Side-chain replacements in a minibinder against a Dermatophilus congolensis class I SAM-dependent methyltransferase

Target methyltransferase sequence: TMYTHNNDPWNFENSYYETRKRALLTAILRQPTHNATLEIGCADGRLTEELAKHTHTITGIDINPTAINIAQQRGIPAATFITGATPYDLPEGPYDLIINSEIGYYLTPHDWLATLRHCRRILTEGGQLILAHWQHPTTNIPLDGPHIHAQAATLLDLPHTAHYRDADLTIDIYGGPTSIAKQENR

Starting minibinder sequence (88 residues): MLTNEEKIEILLKLTKEMQENADDKEKLKEILKEKKEIFKGLSAEKVFKDHLKEGGTEEDAMDLQQLYNYASYQYQRYKIIYKYKFLN

Backbone model:
Amino acid sequence: TMYTHNNDPWNFENSYYETRKRALLTAILRQPTHNATLEIGCADGRLTEELAKHTHTITGIDINPTAINIAQQRGIPAATFITGATPYDLPEGPYDLIINSEIGYYLTPHDWLATLRHCRRILTEGGQLILAHWQHPTTNIPLDGPHIHAQAATLLDLPHTAHYRDADLTIDIYGGPTSIAKQENR
Amino acid sequence: MLTNEEKIEILLKLTKEMQENADDKEKLKEILKEKKEIFKGLSAEKVFKDHLKEGGTEEDAMDLQQLYNYASYQYQRYKIIYKYKFLN
């Protein structure tokens, strides 16, 4: 295992829940390939590695420099990693795929809205913005998963093209093709 | 000796104090020092696993871990803010 060389000594990130979530995020993409992807809150690069299969280039940003060092050591082709605080250090794009997975409840409501506005500004026309968060209510933090997704629905001036929800997880996609089948003349 | 839950409650209170006192150099310095000491011996993984060992549910362990992670992120953010605002 990578137990001695990462921030997950209990092998939590290899749980079925986490591996399934990563698989869902790649399966739900509205198109098979992208030009430039931004992953906000990339941590140690486990999701980055899966997303990289669907994009020419990928940039990951995370506030934790130890996690970024691990992500860099994965040797992911065409990946660039930035140590920085969201939204203050977000790159200026453009990107045709932006992923916000599990980052919103680390932020104040002000910073989450600023993050969404930045993403909207740097997203290409026809690009996709994906949000994925733990769905259970959490007390004593400013935003939990349900409120994070509700705020995005209010703020973003983009088509809501896909939605997945179960008891634990909500994924929302804004932008991209409304109907994959019609785009393929079905 | 404080439990992980009690430590996290203190961290959340200190997070709110940092946010309310963002322009007060000496107050931020004191809060950052206090949070640093409380974070010693804690991690996202330890918080989760200790809760399960104590007979808690996986859902409650995840909630406690989310609270820890929020406090930790805000601590890292304010260390960066403090450095750039007051120490350069």
């Amino acid at each position: 295992t990578m137990y001695t060389h990462n921030n997950d000594p209990w092998n939590f990130e290899n749980s079925y829940y986490e591996t399934r979530k990563r698989a869902l995020l790649t399966a739900i993409l509205r198109q098979p390939t992208h030009n430039a992807t931004l992953e906000i809150g990339c941590a140690d690069g486990r999701l980055t590695e899966e997303l990289a299969k669907h994009t020419h280039t990928i940039t990951g940003i995370d506030i934790n420099p130890t996690a970024i060092n691990i992500a860099q050591q994965r040797g992911i082709p065409a990946a660039t990693f930035i140590t920085g605080a969201t939204p203050y250090d977000l790159p200026e794009g453009p990107y045709d795929l932006i992923i916000n997975s599990e980052i919103g409840y680390y932020l104040t409501p002000h910073d989450w809205l600023a993050t969404l506005r930045h993403c909207r500004r740097i997203l290409t026309e026809g690009g996709q913005l994906i949000l994925a968060h733990w769905q259970h209510p959490t007390t004593n933090i400013p935003l939990d998963g349900p409120h994070i997704h509700a705020q995005a629905a209010t703020l973003l001036d983009l088509p809501h093209t896909a939605h997945y929800r179960d008891a634990d997880l909500t994924i929302d996609i804004y932008g991209g093709p409304t109907s994959i089948a019609k785009q393929e003349n079905r | 000796m404080l439990t992980n839950e009690e430590k996290i409650e203190i961290l959340l209170k200190l997070t709110k104090e940092m946010q309310e006192n963002a322009d007060d150099k000496e107050k931020l310095k004191e809060i950052l020092k206090e949070k640093k000491e409380i974070f010693k011996g804690l991690s996202a993984e330890k918080v989760f696993k200790d809760h399960l060992k104590e007979g808690g549910t996986e859902e409650d362990a995840m909630d406690l871990q989310q609270l820890y992670n929020y406090a930790s992120y805000q601590y890292q953010r304010y260390k960066i803010i403090y450095k750039y605002k007051f120490l350069n």

The site on the target consists mostly of loops, with helices supplying Phe12, Tyr105, Tyr106 and Asp111. It offers aromatic and aliphatic surface, including Trp10, Ile63 and Tyr88, the acidic Asp89, and a loop running from Pro137 to Pro142. All structures and changes in binding described here are computed, not measured. Each candidate is built on and compared with the baseline, the best design up to that point.

1. D63K/L67Q alters helix 4 of the binder, reversing a charge and exchanging a hydrocarbon side chain for an amide. The starting design has no reliable placement, so the old residues have no assignable contacts. The pair is predicted to stabilize the complex greatly and becomes the baseline. Gln67 hydrogen-bonds to the backbone of target Thr139 and rests against Thr139, Asn140 and Ile141, while Lys63 only grazes that loop. An amide can satisfy exposed backbone as leucine cannot, a plausible reason for the gain, although neither replacement is tested alone.

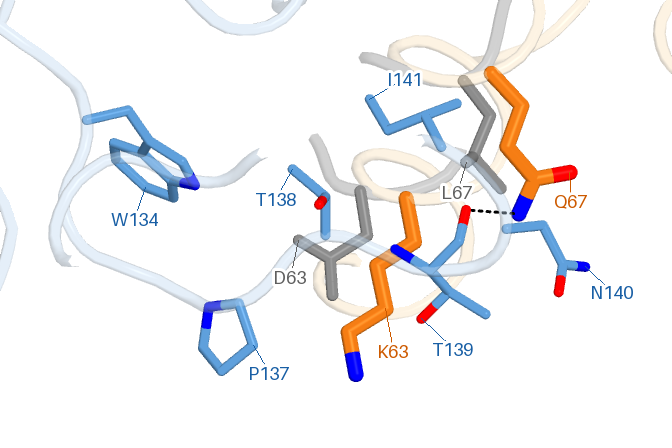
D63K/L67Q beside target Trp134 and Pro137 to Ile141, with old side chains gray, new ones orange and target residues blue. Only one of the repeated predictions is pictured each time, with dashes for its possible hydrogen bonds; some don't hold up in repeat predictions, and the text doesn't count them.

2. Q19Y/Q66T replaces two lightly engaged binder glutamines: Gln19 in helix 1 brushes target Thr108, and Gln66 in helix 4 skims target Tyr105, Tyr106, Trp134, Thr138 and Ile141. The candidate is predicted to diminish binding sharply and is dropped. The binder can no longer be placed with confidence, which such faint original contacts do not explain.

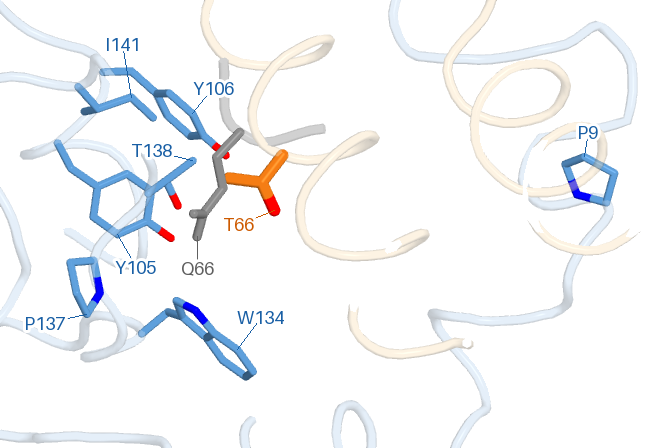
Q66T among target Tyr105, Tyr106, Trp134, Thr138 and Ile141.

3. In M62S/Q65M, binder Met62 initially lies against target Trp134, and Gln65 has no consistent partner. Strong destabilization of the complex is predicted, so the baseline stands. The binder shifts: Met65 meets target Trp10 and Phe12, and Ser62 scarcely reaches target Tyr3 and Phe12. Binder Gln67 and Asn69 lose their hydrogen bonds to target Thr139 and Tyr106, respectively. New packing, including some on target Tyr88, apparently cannot make up for these losses.

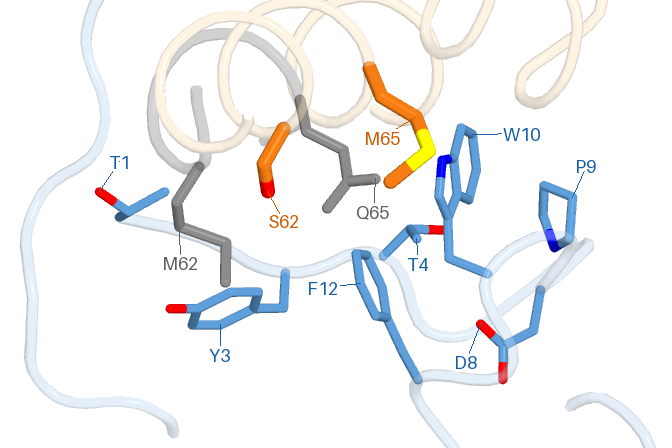
M62S/Q65M near target Tyr3, Pro9, Trp10 and Phe12.

4. Y84R replaces a tyrosine near the end of binder helix 4 that makes no lasting target contact. This replacement is predicted to boost binding and is carried forward. Arg84 forms a salt bridge with target Asp89. The long, positively charged side chain probably helps by engaging a carboxylate that the tyrosine leaves unused.

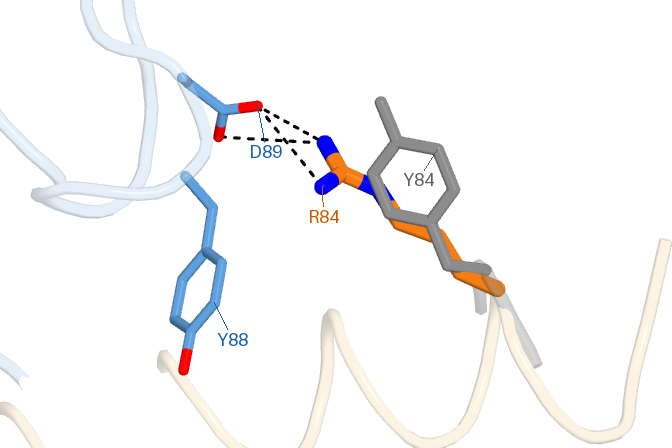
Y84R with target Tyr88 and Asp89.

5. Y70R/Y73F changes two aromatic residues in the middle of binder helix 4. Tyr70 sits against target Tyr106, Ile141 and Pro142; Tyr73 nestles among target Ile63, Ile103, Tyr106 and Leu107 and hydrogen-bonds to the Thr86 backbone. Together the replacements are predicted to destabilize the complex severely, and neither is kept. No dependable binding mode remains. Arginine puts charge on a largely hydrophobic patch and phenylalanine lacks the bonding hydroxyl, so either or both could be responsible.

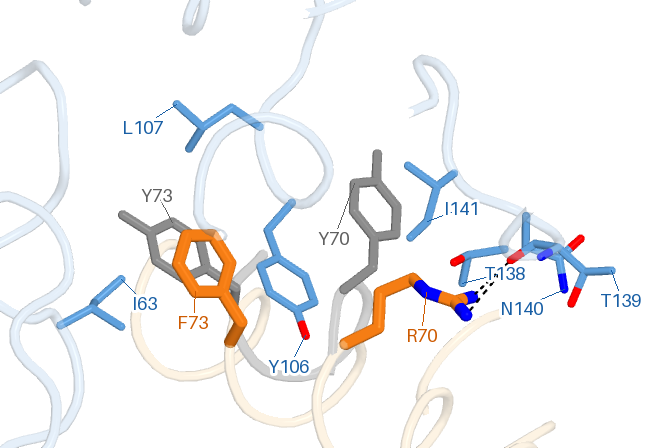
Y70R/Y73F with target Ile63, Tyr106, Leu107 and Ile141.

6. E45N/Q74Y involves binder Glu45 in helix 3, which touches target Pro9, and Gln74 in helix 4, which hydrogen-bonds to the backbone of target Tyr106. The combination is predicted to diminish binding and is set aside. In a shifted pose, Asn45 contacts target Asn11 and bonds to the Phe12 backbone, while Tyr74 retains the bond to target Tyr106. Despite other new contacts, binder Tyr73 loses its hold on target Thr86 and Ile103, which may outweigh the gains.

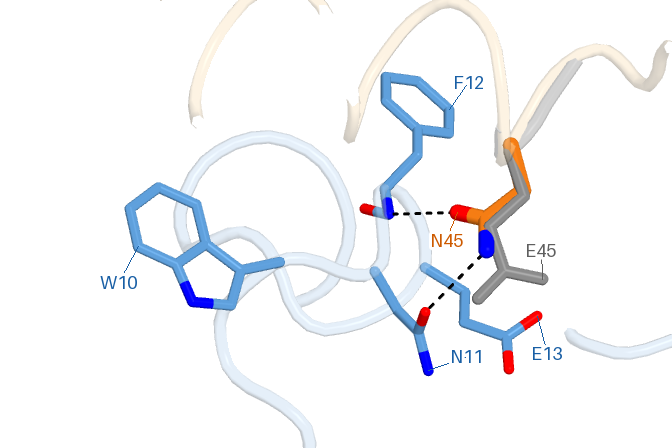
E45N near target Trp10, Asn11, Phe12 and Glu13, with the old binder overlaid on the new pose.

7. Q74Y alone exchanges the binder glutamine bonded to the target Tyr106 backbone for an aromatic ring. Binding is predicted to diminish greatly, and Gln74 stays. The backbone bond survives, but the binder again shifts, and its Tyr73 again parts from target Thr86 and Ile103. Q74Y is therefore enough to cause this disruption, probably because the ring is too bulky for the original arrangement. The comparison suggests that E45N softens the penalty in candidate 6.

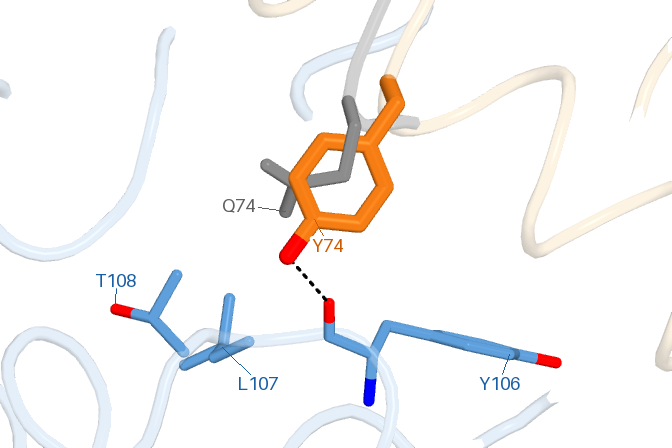
Q74Y beside target Tyr106, Leu107 and Thr108.

8. E45H/K49W puts rings on binder helix 3, where Glu45 touches target Pro9 and Lys49 lies along target Trp10. Predicted binding is essentially unchanged, and the baseline is retained. His45 still meets Pro9, Trp49 merely brushes target Asp8, and binder Gln67 adds a hydrogen bond to target Thr139. The contact with Trp10 seems dispensable, or its loss is offset.

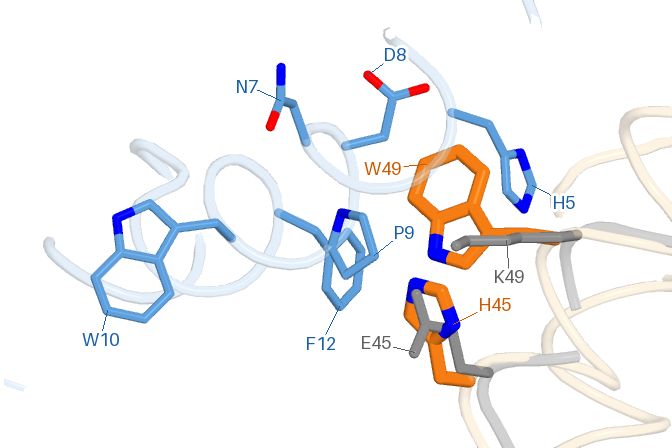
E45H/K49W facing target Asp8, Pro9 and Trp10.

9. F48Y adds a hydroxyl to binder Phe48, a helix 3 residue that leans on target Phe12. The complex is predicted to be about as stable as before, and the replacement is not adopted. Tyr48 has no persistent target contact, and binder Ile80 loses its packing against target Ile63. Both contacts may thus contribute little.

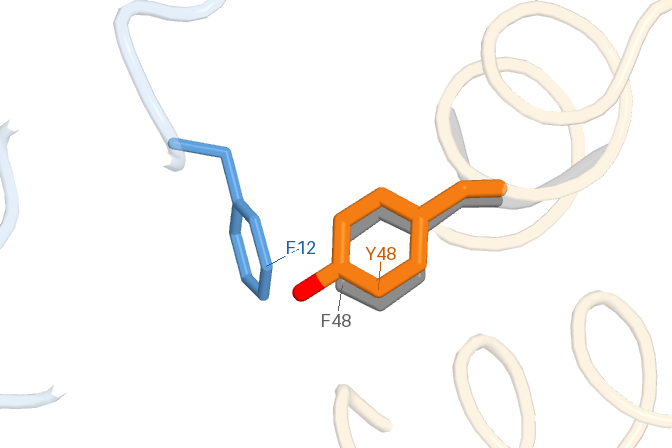
F48Y and target Phe12.

10. E58K/Q74E alters charge along binder helix 4, at Glu58, which has no regular target partner, and at Gln74, which bonds to the target Tyr106 backbone. This candidate is predicted to destabilize the complex markedly and is discarded. Lys58 remains unengaged, Glu74 only grazes target Tyr106 and Thr108, and binder Tyr73 loses its bond to target Thr86. A carboxylate cannot donate a hydrogen bond as an amide does, making Q74E the likelier cause, though it is not isolated.

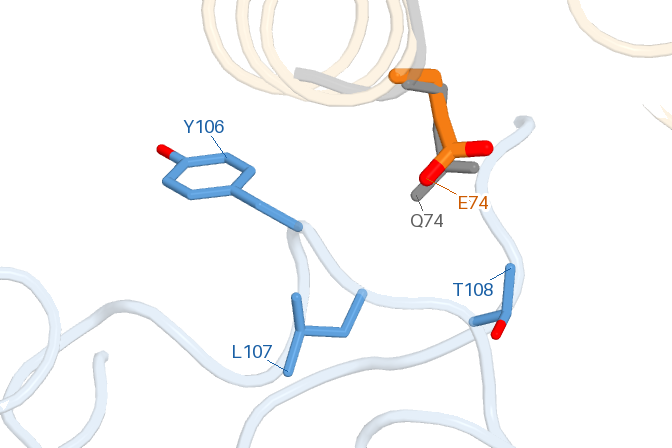
Q74E next to target Tyr106, Leu107 and Thr108.

11. Y70W enlarges the binder ring seated against target Tyr106, Ile141 and Pro142. It is predicted to diminish binding substantially, so Tyr70 remains. Trp70 keeps those partners and adds a hydrogen bond to the target Tyr105 backbone. Elsewhere, binder Tyr73 loses its bond to target Thr86, and binder Phe48 and Arg77 lose packing on target Phe12 and Tyr88. The larger indole appears to gain locally at the expense of the wider fit.

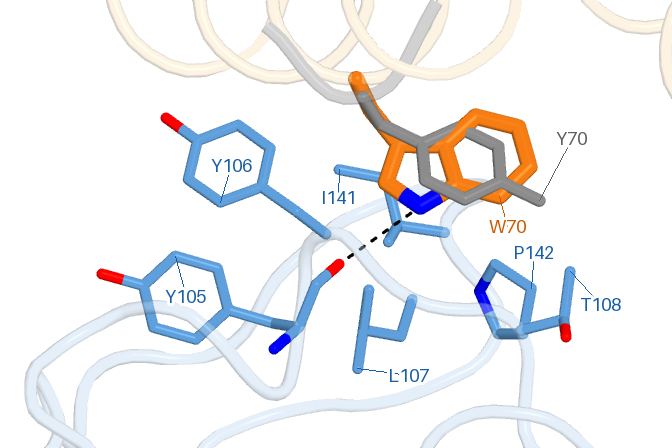
Y70W among target Tyr105, Tyr106, Ile141 and Pro142.

12. F48A/R77E removes the binder ring touching target Phe12 and reverses the charge of Arg77 in helix 4. That arginine packs against and hydrogen-bonds to target Tyr88 and forms a salt bridge with target Asp111. Little change in binding is predicted, and the baseline holds. Ala48 is out of steady contact, while Glu77 still lies against Tyr88, close to the like charge of Asp111. The contacts do not explain why this reversal is tolerated.

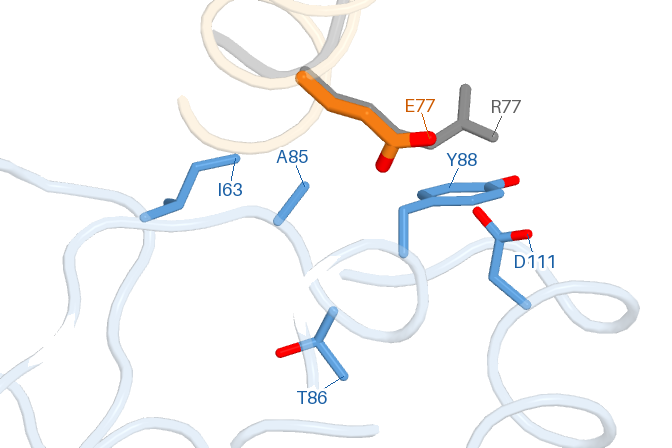
R77E with target Thr86, Tyr88 and Asp111.

13. K49Y/I80Y introduces tyrosines at binder Lys49, which contacts target Trp10, and at Ile80 in helix 4, which contacts target Ile63. A large destabilization of the complex is predicted, and both are left behind. Tyr49 keeps the Trp10 contact, and Tyr80 spreads over target Ile63, Gly84, Ala85 and Asp89, hydrogen-bonding to the last. Binder Phe48 leaves target Phe12, but that loss is tolerated in candidates 9 and 12, so the contacts offer no clear cause.

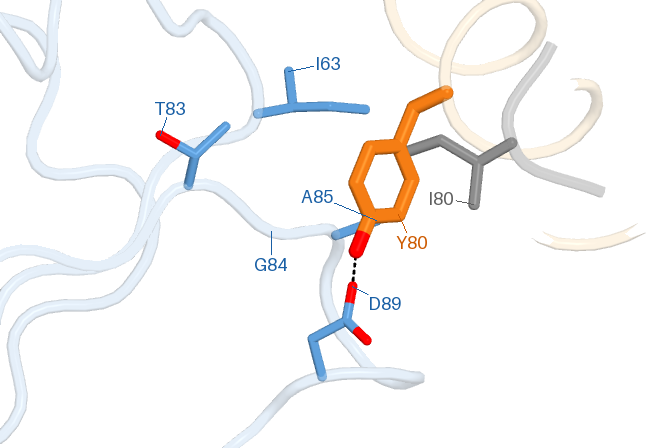
I80Y near target Ile63, Gly84, Ala85 and Asp89.

14. K49V/R84L substitutes aliphatic side chains for binder Lys49, on target Trp10, and Arg84, paired with target Asp89. The pair is predicted to diminish binding and is not retained. Neither new residue keeps a steady target contact. Given candidate 4, the missing salt bridge is a likely cause, although K49V may contribute.

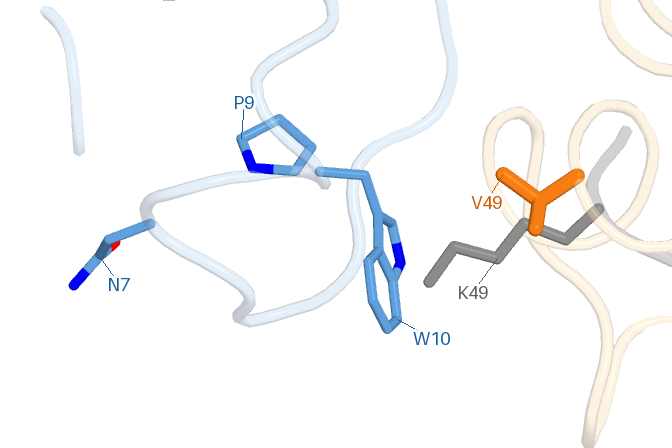
K49V with target Asn7, Pro9 and Trp10.

15. Q76L/R77K changes neighbors in binder helix 4: Gln76 rests on target Ile63, and Arg77 engages target Tyr88 and Asp111. The candidate is predicted to stabilize the complex and becomes the baseline. Leu76 covers target Ile63 and Asn64. Lys77 preserves the salt bridge and the Tyr88 packing without the hydrogen bond, and binder Lys63 settles against target Thr139. Leucine plausibly suits the nonpolar Ile63 better than glutamine does, but the two replacements cannot be credited separately.

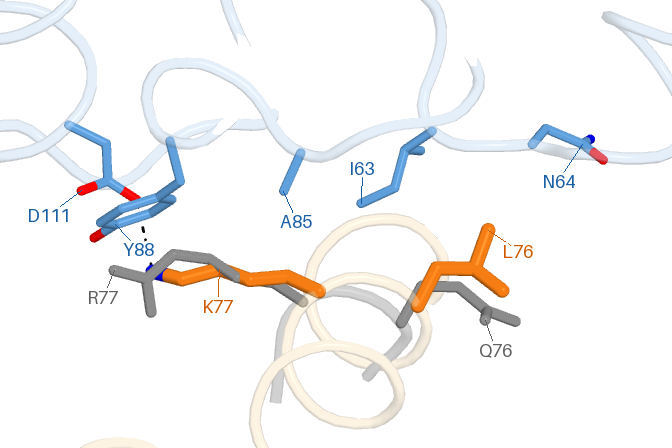
Q76L/R77K beside target Ile63, Asn64, Tyr88 and Asp111.

16. Q74R places a longer, cationic side chain where binder Gln74 bonds to the target Tyr106 backbone. The replacement is predicted to diminish binding steeply and is rejected. Arg74 makes only glancing contact with target Tyr106, Leu107, Thr108 and Asp111, while binder Lys63 and Gln67 lose packing along target Thr139 to Ile141. Taken with the tyrosine and glutamate variants, this suggests that the position needs both the modest size and the neutral amide of glutamine.

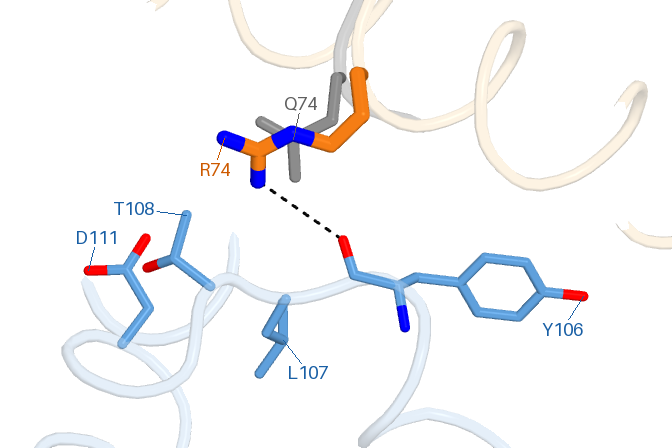
Q74R with target Tyr106, Leu107, Thr108 and Asp111.

The best design overall is candidate 15, which carries D63K/L67Q/Q76L/R77K/Y84R. It has a confidently modelled interface and is predicted to bind far better than the starting design.

Final minibinder sequence: MLTNEEKIEILLKLTKEMQENADDKEKLKEILKEKKEIFKGLSAEKVFKDHLKEGGTEEDAMKLQQQYNYASYQYLKYKIIYKRKFLN

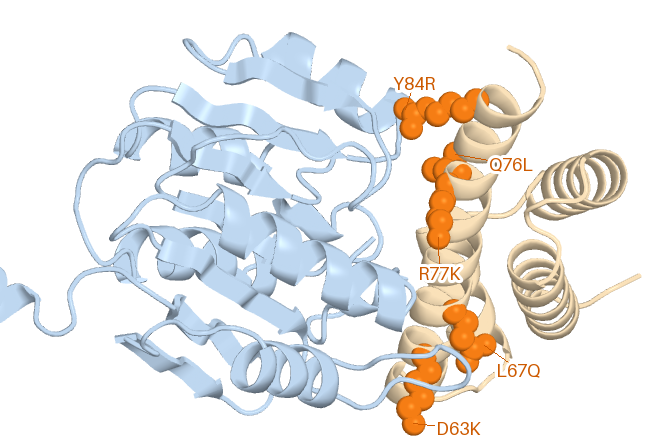
The whole final complex, with the target pale blue, the binder pale orange and side chains that differ from the start as orange spheres.

The predictions favor an interface carried by binder helix 4. At its center, they favor Tyr70 against target Tyr106, Ile141 and Pro142, and Tyr73 with its ring among hydrophobic residues and a bond to the target Thr86 backbone. Neutral amides flank these rings: binder Gln67 and Gln74 bond to the backbone of target Thr139 and Tyr106, and binder Asn69, never varied, also bonds to Tyr106. Farther along, the favored design presents aliphatic Leu76 and Ile80 to target Ile63 and cationic Arg84 to target Asp89. Binder Lys63 and Lys77 arrive only in paired replacements, and a positive charge at 77 does not appear essential. Positions 45, 48 and 49 in binder helix 3 seem more permissive.

The predictions disfavor aromatic or charged residues at binder position 74, tryptophan at 70, and the combinations Y70R/Y73F, Q19Y/Q66T, M62S/Q65M, K49Y/I80Y and K49V/R84L. Added contacts are not enough on their own: every candidate that loses the backbone hydrogen bond made by binder Gln67 or Tyr73 is predicted to bind less well, whatever it gains elsewhere.